Redesigning a nanobody against a PepSY-like beta-lactamase inhibitor

The target, a PepSY-like beta-lactamase inhibitor from Flavobacterium: MKNFLFSIFIVVSFSSYSSATVNDIKLFYLFQEVLFKKIEANQIPSQVLKKASARYSGYSLNEVFVNENNEYKLVLKKNDKIINVYYKDTGGFIKEEAK

The starting nanobody, numbered sequentially rather than by an antibody scheme: DVQLVESGGGLVQPGGSLRLSCAASGRTSLIVGMGWFRQAPGKEREFVVAINGTEGTDDAVSLEGRFTISRDNAKNTVYLQINSLRPEDTAVYYCASTTKFVGERMTSEDPEIYWGQGTLVTVSS

Predicted starting complex, target first:
Amino acid sequence: MKNFLFSIFIVVSFSSYSSATVNDIKLFYLFQEVLFKKIEANQIPSQVLKKASARYSGYSLNEVFVNENNEYKLVLKKNDKIINVYYKDTGGFIKEEAK
Amino acid sequence: DVQLVESGGGLVQPGGSLRLSCAASGRTSLIVGMGWFRQAPGKEREFVVAINGTEGTDDAVSLEGRFTISRDNAKNTVYLQINSLRPEDTAVYYCASTTKFVGERMTSEDPEIYWGQGTLVTVSS
Repeated sequence: MKNFLFSIFIVVSFSSYSSATVNDIKLFYLFQEVLFKKIEANQIPSQVLKKASARYSGYSLNEVFVNENNEYKLVLKKNDKIINVYYKDTGGFIKEEAK
Repeated sequence: DVQLVESGGGLVQPGGSLRLSCAASGRTSLIVGMGWFRQAPGKEREFVVAINGTEGTDDAVSLEGRFTISRDNAKNTVYLQINSLRPEDTAVYYCASTTKFVGERMTSEDPEIYWGQGTLVTVSS
């Protein structure tokens, strides 16, 4: 048990450059998800809420998160469709992704 | 579930003013809009004013500019200030809340709206 866990750490440390690059990409995505903190709708900057409300009329807010860079992730739902939309605190649109 | 409690209704004279309040409780964490509707006897419920967003933001279309909506900073509480009251303003005033982005205003037929029980405003002649 203990030696198995120690061996895993060693293998991760000595991964090939292409393997390390793939693991770094996965860690980057996990790091982004861990960095997002769940918040309430009343904590959304008014600029973000105005822009999102105008762009996504008819969608319902299902969850909202903020990260250390003051980027807001809104989980929006319309019927059975769920999307993630990202805004800067200034109201600047970052991206939309289907999920 | 969201529960909305209106207060501040009553009897007022024409030309007077009234301030209604609505406190939201329960599952309020995702409320993005709150507003006011009214229903006069024999009429359909009509939109009065709404606010989308955080404190101090007023995106609402009001009937005649006599209706002003405001929102408490840290609470899911909204206020309706009604100025220059007229007998035709006599109605039951309903608070409404939604988690839906509605653009410019809510519609009374939207199934995602939570309604209060209403507060009666009577403007005597």

None of these binders has been made or tested; all structures and binding effects are computed.

Problem: With S29A, I31F and F101T, is the nanobody predicted to hold the target more firmly?

Solution: No, less firmly. In CDR3, the binder's F101 nestles among target L49, A52, S53, Y56, L74 and L76, and its backbone hydrogen-bonds to G58 and Y59. Small, polar threonine probably cannot fill that largely hydrophobic pocket. The nanobody docks differently, with T101 bonding to target N69 and E71 and neither A29 nor F31 in steady contact. The starting design remains the incumbent, our best so far.

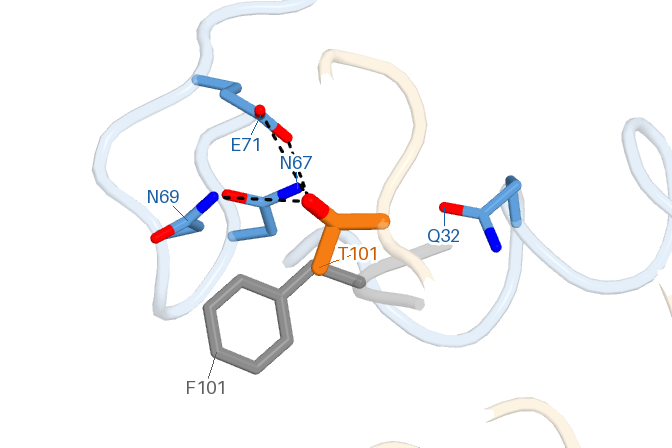
F101T in an overlay by target N69 and E71, with the old side chain gray, the new one orange and the target blue. Each close-up shows one of several predicted models, with close polar atoms joined by dashes; the description keeps to bonds found in a majority of the models.

Problem: Is N52D, T54A and F101Y a predicted upgrade over the incumbent?

Solution: No, a large downgrade. Binder N52 and T54, in CDR2, only graze the target around L49. The mutant docks elsewhere: D52 forms a salt bridge with target K73, A54 meets F65, and Y101 rests against K37. Tyrosine's hydroxyl may suit the original pocket poorly.

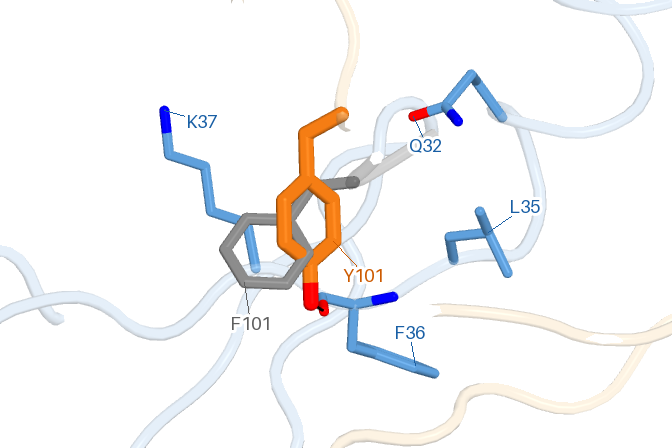
F101Y in an overlay by target L35, F36 and K37.

Problem: Suppose someone swaps in L30Y, F101T and E112R. Would modelled binding improve?

Solution: No, it falls sharply, and the mutant cannot be placed reliably. Three contacts are at stake: binder L30 against the target's L61–E63 strand, F101 in its pocket, and the hydrogen bond from E112 to target S60.

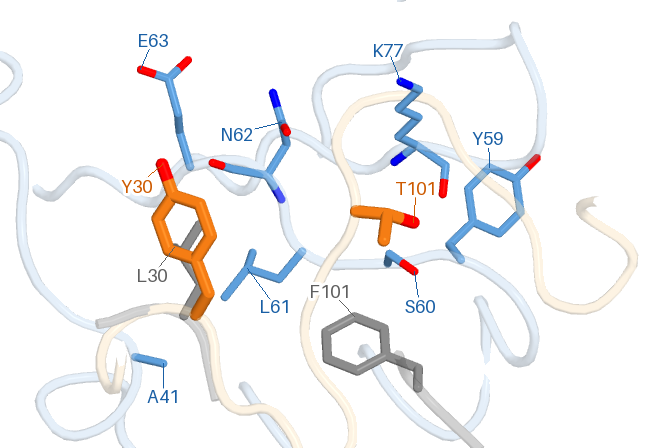
F101T and L30Y overlaid on the incumbent's pose near target Y59 to E63.

Problem: Is it correct that the S29L, F101H and V102T mutant outperforms the incumbent in predicted binding?

Solution: Incorrect; it underperforms badly, with no trustworthy docking. Binder S29 normally touches target E40 and bonds to the backbone of A41, while V102 is peripheral. Histidine keeps a ring at 101, but perhaps too polar a ring.

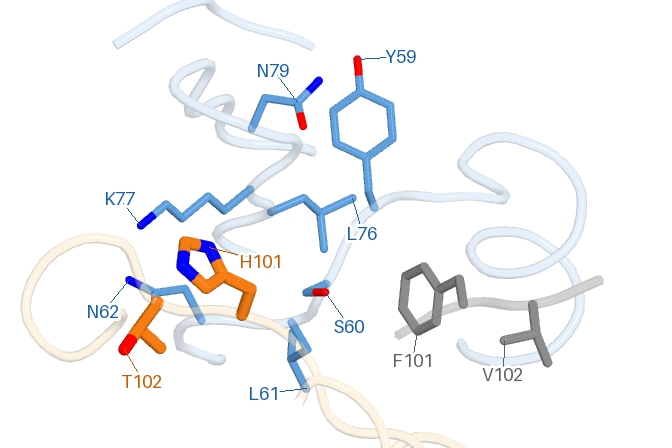
F101H and V102T overlaid on the incumbent's pose near target Y59, L61 and L76.

Problem: Does the mutant with T99N and F101L lose or gain predicted affinity?

Solution: It gains, and becomes the incumbent. Binder N99 keeps threonine's backbone hydrogen bond to target L61. L101 gives up target L49 and L74 but retains A52, S53, Y56, L76 and the backbone bonds to G58 and Y59. The backbone of binder G103 also bonds to target S57. Leucine may seat the loop more comfortably, though the two substitutions cannot be judged separately.

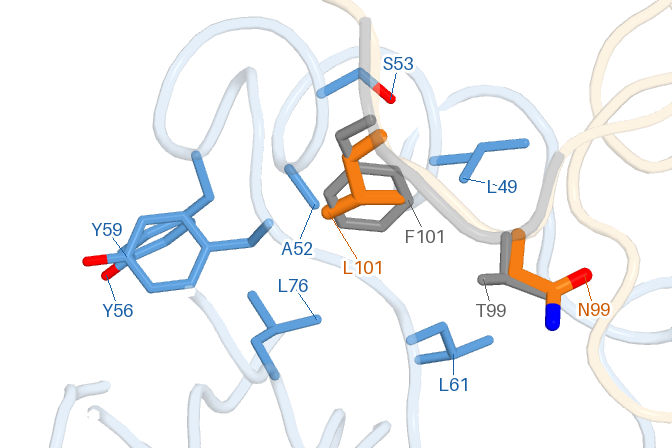
F101L and T99N with target A52, S53, Y56, L61 and L76.

Problem: Would G53L and T54L give a firmer predicted grip?

Solution: No, a much weaker one. Both CDR2 positions go from slight to real contact, L53 with target A41, N42 and L49, and L54 with L49, K50 and S53. But binder V32 loses target L49, and L101 loses Y56. Two adjacent leucines may crowd the helix.

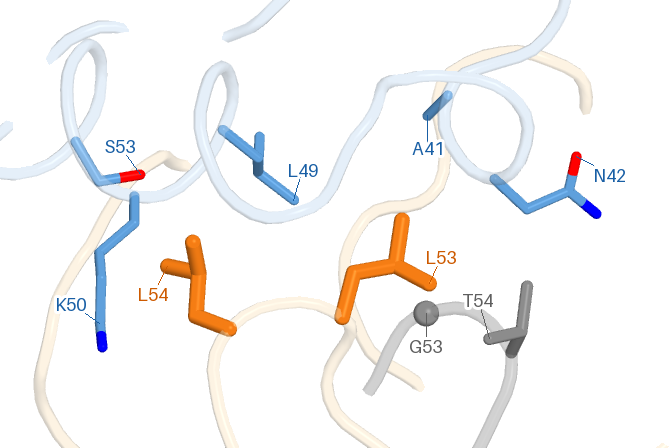
T54L and G53L in an overlay by target A41, N42, L49, K50 and S53.

Problem: For computed binding, is S29N, V32T and L101I an upgrade?

Solution: No, a downgrade. Binder N29 and I101 keep their predecessors' contacts, and T54 picks up target I44. T32 holds target L61 but loses L49, so a hydroxyl in place of valine's methyl plausibly costs some hydrophobic contact.

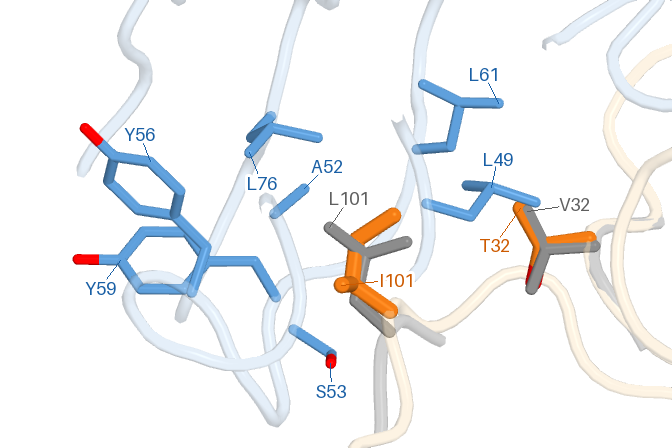
L101I and V32T with target L49, Y56, L61 and L76.

Problem: Suppose we try S29V and V102S. Would that help predicted binding?

Solution: No, it hurts greatly. Binder V29 still engages target E40 and A41, and S102 skims target S53 and S57 as valine does. L101 loses target Y56, but the contacts hardly explain so large a drop.

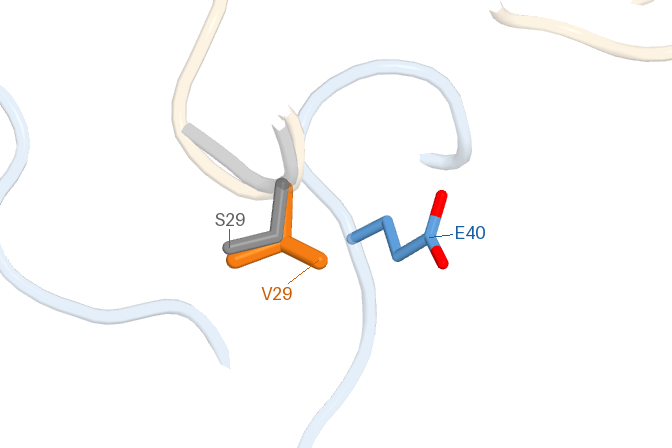
S29V beside target E40.

Problem: Is it correct to expect S29N, T54G and N99L to outperform the incumbent?

Solution: Incorrect; the mutant is predicted to do far worse. The nanobody shifts, and none of the new residues holds steady contact. Gone are the backbone bonds from binder 29 to target A41 and from 99 to L61, along with E112's bond to S60. Even backbone bonds seem to depend on side chains that position the loops.

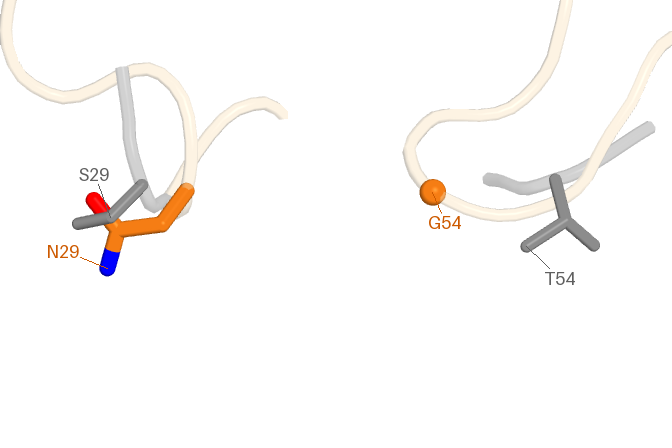
T54G and S29N in an overlay, with no target residue near enough to draw.

Problem: Do I31W, G53W and G103N raise or lower predicted affinity?

Solution: They lower it steeply. Binder W31 stays marginal, while W53 lies against target L49 and K50 and hydrogen-bonds to S53. N103 lacks glycine's bond to target S57, and L101 trades Y56 for Y59. The added bulk may push CDR3 out of its best fit.

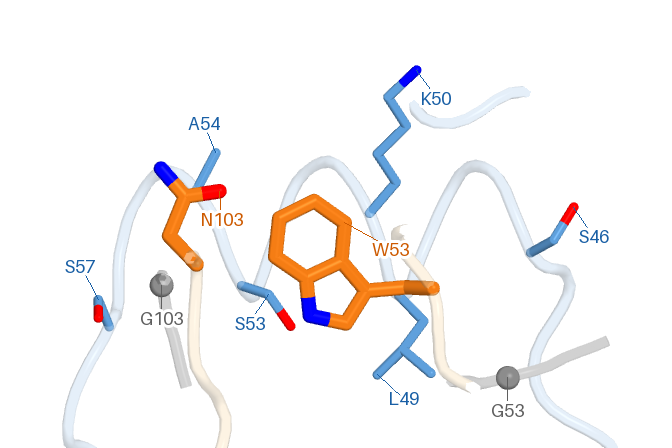
G53W and G103N in an overlay by target L49, K50, S53 and S57.

Problem: With G53L, V102S and G103E, is the nanobody expected to hold on more firmly?

Solution: Yes, and this mutant becomes the incumbent. Binder L53 covers target A41, N42 and L49, where glycine offers almost nothing, and T54 now settles against L49 and K50. E103 exchanges the bond to target S57 for contact with A54, and S102 stays peripheral. Binder V32 loses target L49 and L101 loses Y56, as with the double leucine, so those losses need not be decisive. G53L and V102S each appear in an earlier losing mutant, which suggests that their partners matter.

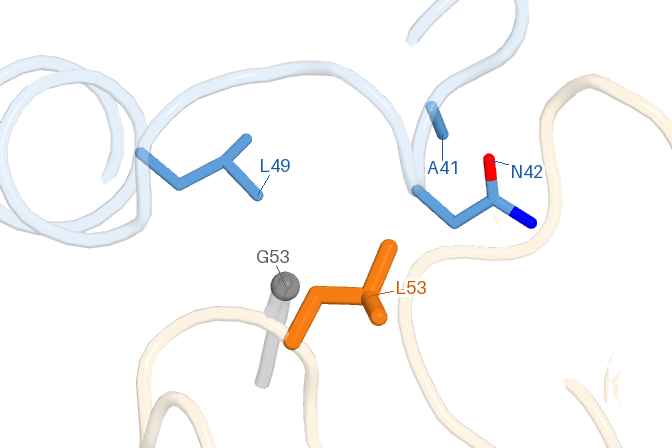
G53L with target A41, N42 and L49.

Problem: Is T54L with K100T a predicted upgrade over the incumbent?

Solution: No, a downgrade. Binder L54 adds target S53 to threonine's contacts, and T100 touches G58 as lysine does. E112 still meets target S60 but loses its hydrogen bond, which may be part of the cost.

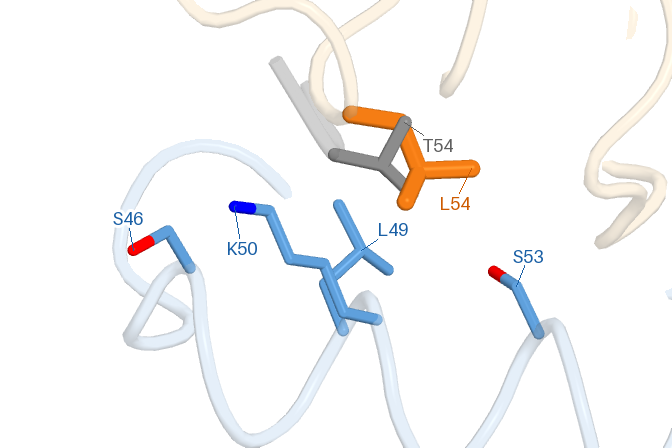
T54L with target S46, L49, K50 and S53.

Problem: Suppose I31L and L101Y go in. Would modelled binding benefit?

Solution: No, it suffers heavily, and no dependable complex emerges. Binder I31 merely brushes target A41, so the likelier cause is tyrosine, larger and more polar than the leucine lodged among target A52, S53 and L76.

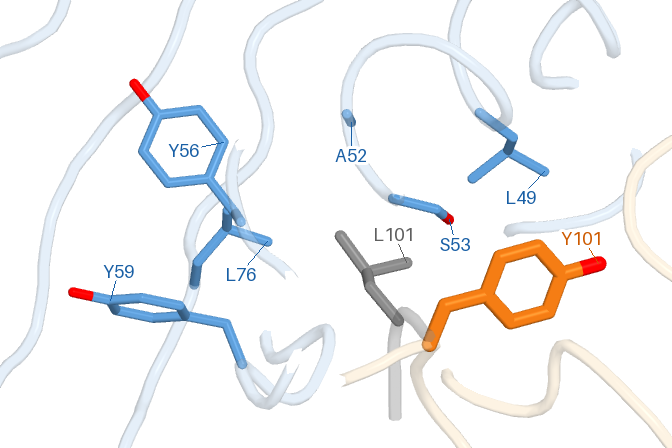
L101Y overlaid on the incumbent's pose near target A52, S53, Y56 and L76.

Problem: Is it correct that L30G, T54L and E55G beat the incumbent in predicted binding?

Solution: Incorrect; they underperform. Glycine removes the binder's L30 side chain from target L61, N62 and E63, leaving only faint contact. L54 trades target K50 for S46, and position 55 stays unengaged. New hydrogen bonds from binder T28 and S29 to target E40 apparently do not compensate.

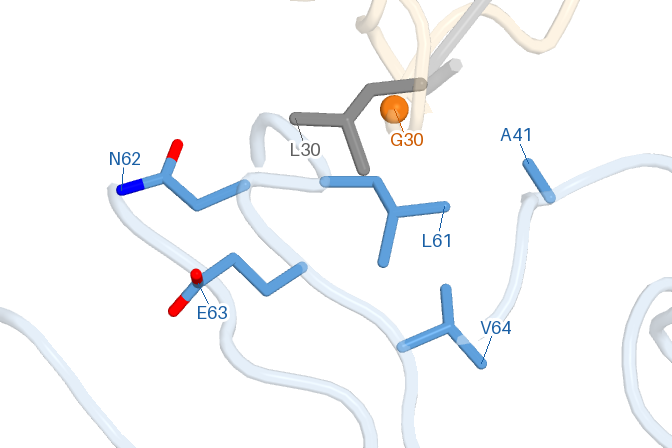
L30G with target L61, N62 and E63.

Problem: Does the N99D, L101F and E109P mutant lose or gain computed affinity?

Solution: It loses a great deal, and its placement is uncertain. Phenylalanine at 101 docks in the starting design, so it is an unlikely sole cause. A charge at binder 99, beside target L61, or a rigid proline at the non-contacting position 109 could disturb CDR3.

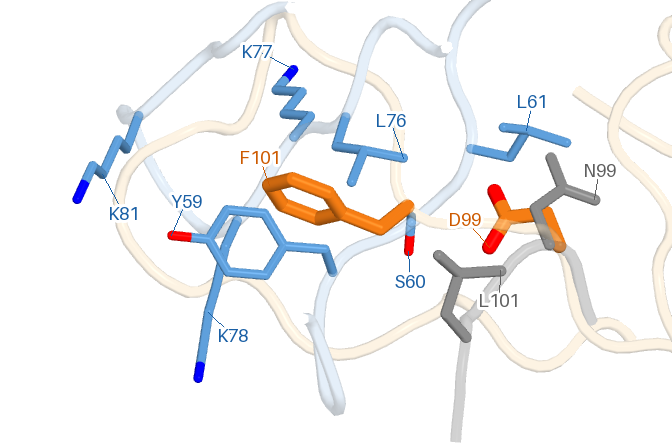
L101F and N99D overlaid on the incumbent's pose near target Y59, L61 and L76.

Problem: Would N99W, L101R and S102E tighten the predicted hold?

Solution: No, they loosen it drastically, leaving no credible docking. Arginine brings charge to leucine's hydrophobic pocket, and tryptophan adds bulk where binder 99 pairs with the backbone of target L61. Either could unseat CDR3, and the charge at 102 may contribute.

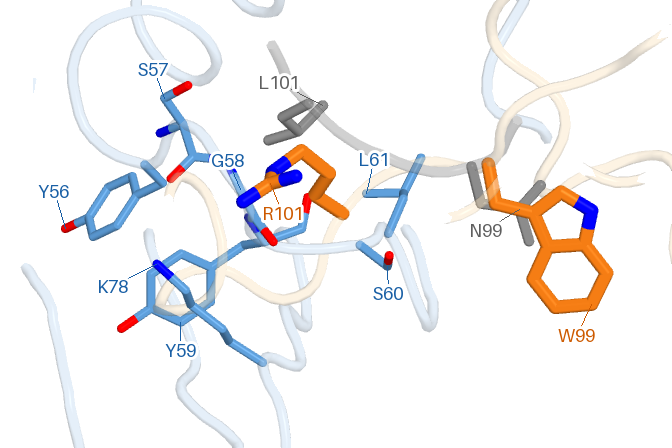
L101R and N99W overlaid on the incumbent's pose near target Y56 to L61.

Problem: Is T54G with E103G an upgrade for predicted binding?

Solution: No, a downgrade. Binder G54 only skims target L49 and K50, where threonine sits snugly. G103 gives up target A54 without recovering the earlier bond to S57. Both side chains may help cover the helix.

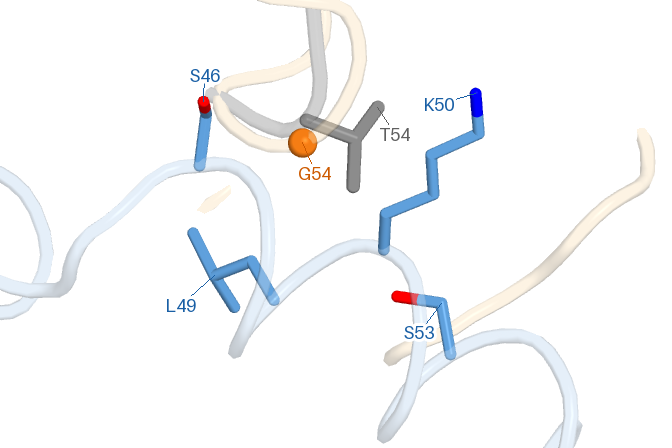
T54G with target S46, L49, K50 and S53.

The best design overall carries G53L, T99N, F101L, V102S and G103E. It is predicted to bind far better than the start, with a confidently modelled interface.

Its sequence: DVQLVESGGGLVQPGGSLRLSCAASGRTSLIVGMGWFRQAPGKEREFVVAINLTEGTDDAVSLEGRFTISRDNAKNTVYLQINSLRPEDTAVYYCASTNKLSEERMTSEDPEIYWGQGTLVTVSS

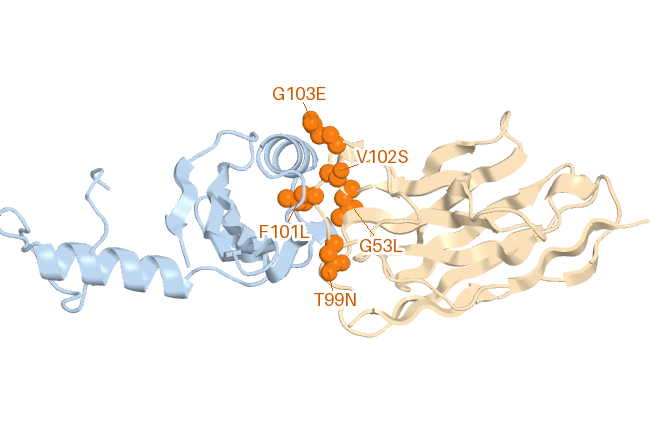
The final complex, with the target pale blue, the binder pale orange and the substituted side chains as orange spheres.

What does this target want? Since every mutant combines substitutions, single-position preferences are inferences. The predictions favor a CDR3 whose backbone bonds to target G58, Y59 and L61, with asparagine at binder 99 and leucine at 101 filling the pocket by target A52, S53 and L76. Alongside, binder K100 touches target G58, E103 rests on A54, and E112 bonds to S60.

In CDR1, they favor serine at 29 by target E40 and A41, and hydrophobic L30 and V32 against the L61 strand. In CDR2, they favor leucine at 53 over target A41, N42 and L49, with a modest threonine at 54 against L49 and K50.

They argue against polar or charged side chains at binder 101, bulk or charge at 99, tryptophan at 53, and either enlarging or stripping the side chain at 54. Extra contacts alone do not ensure better predicted binding.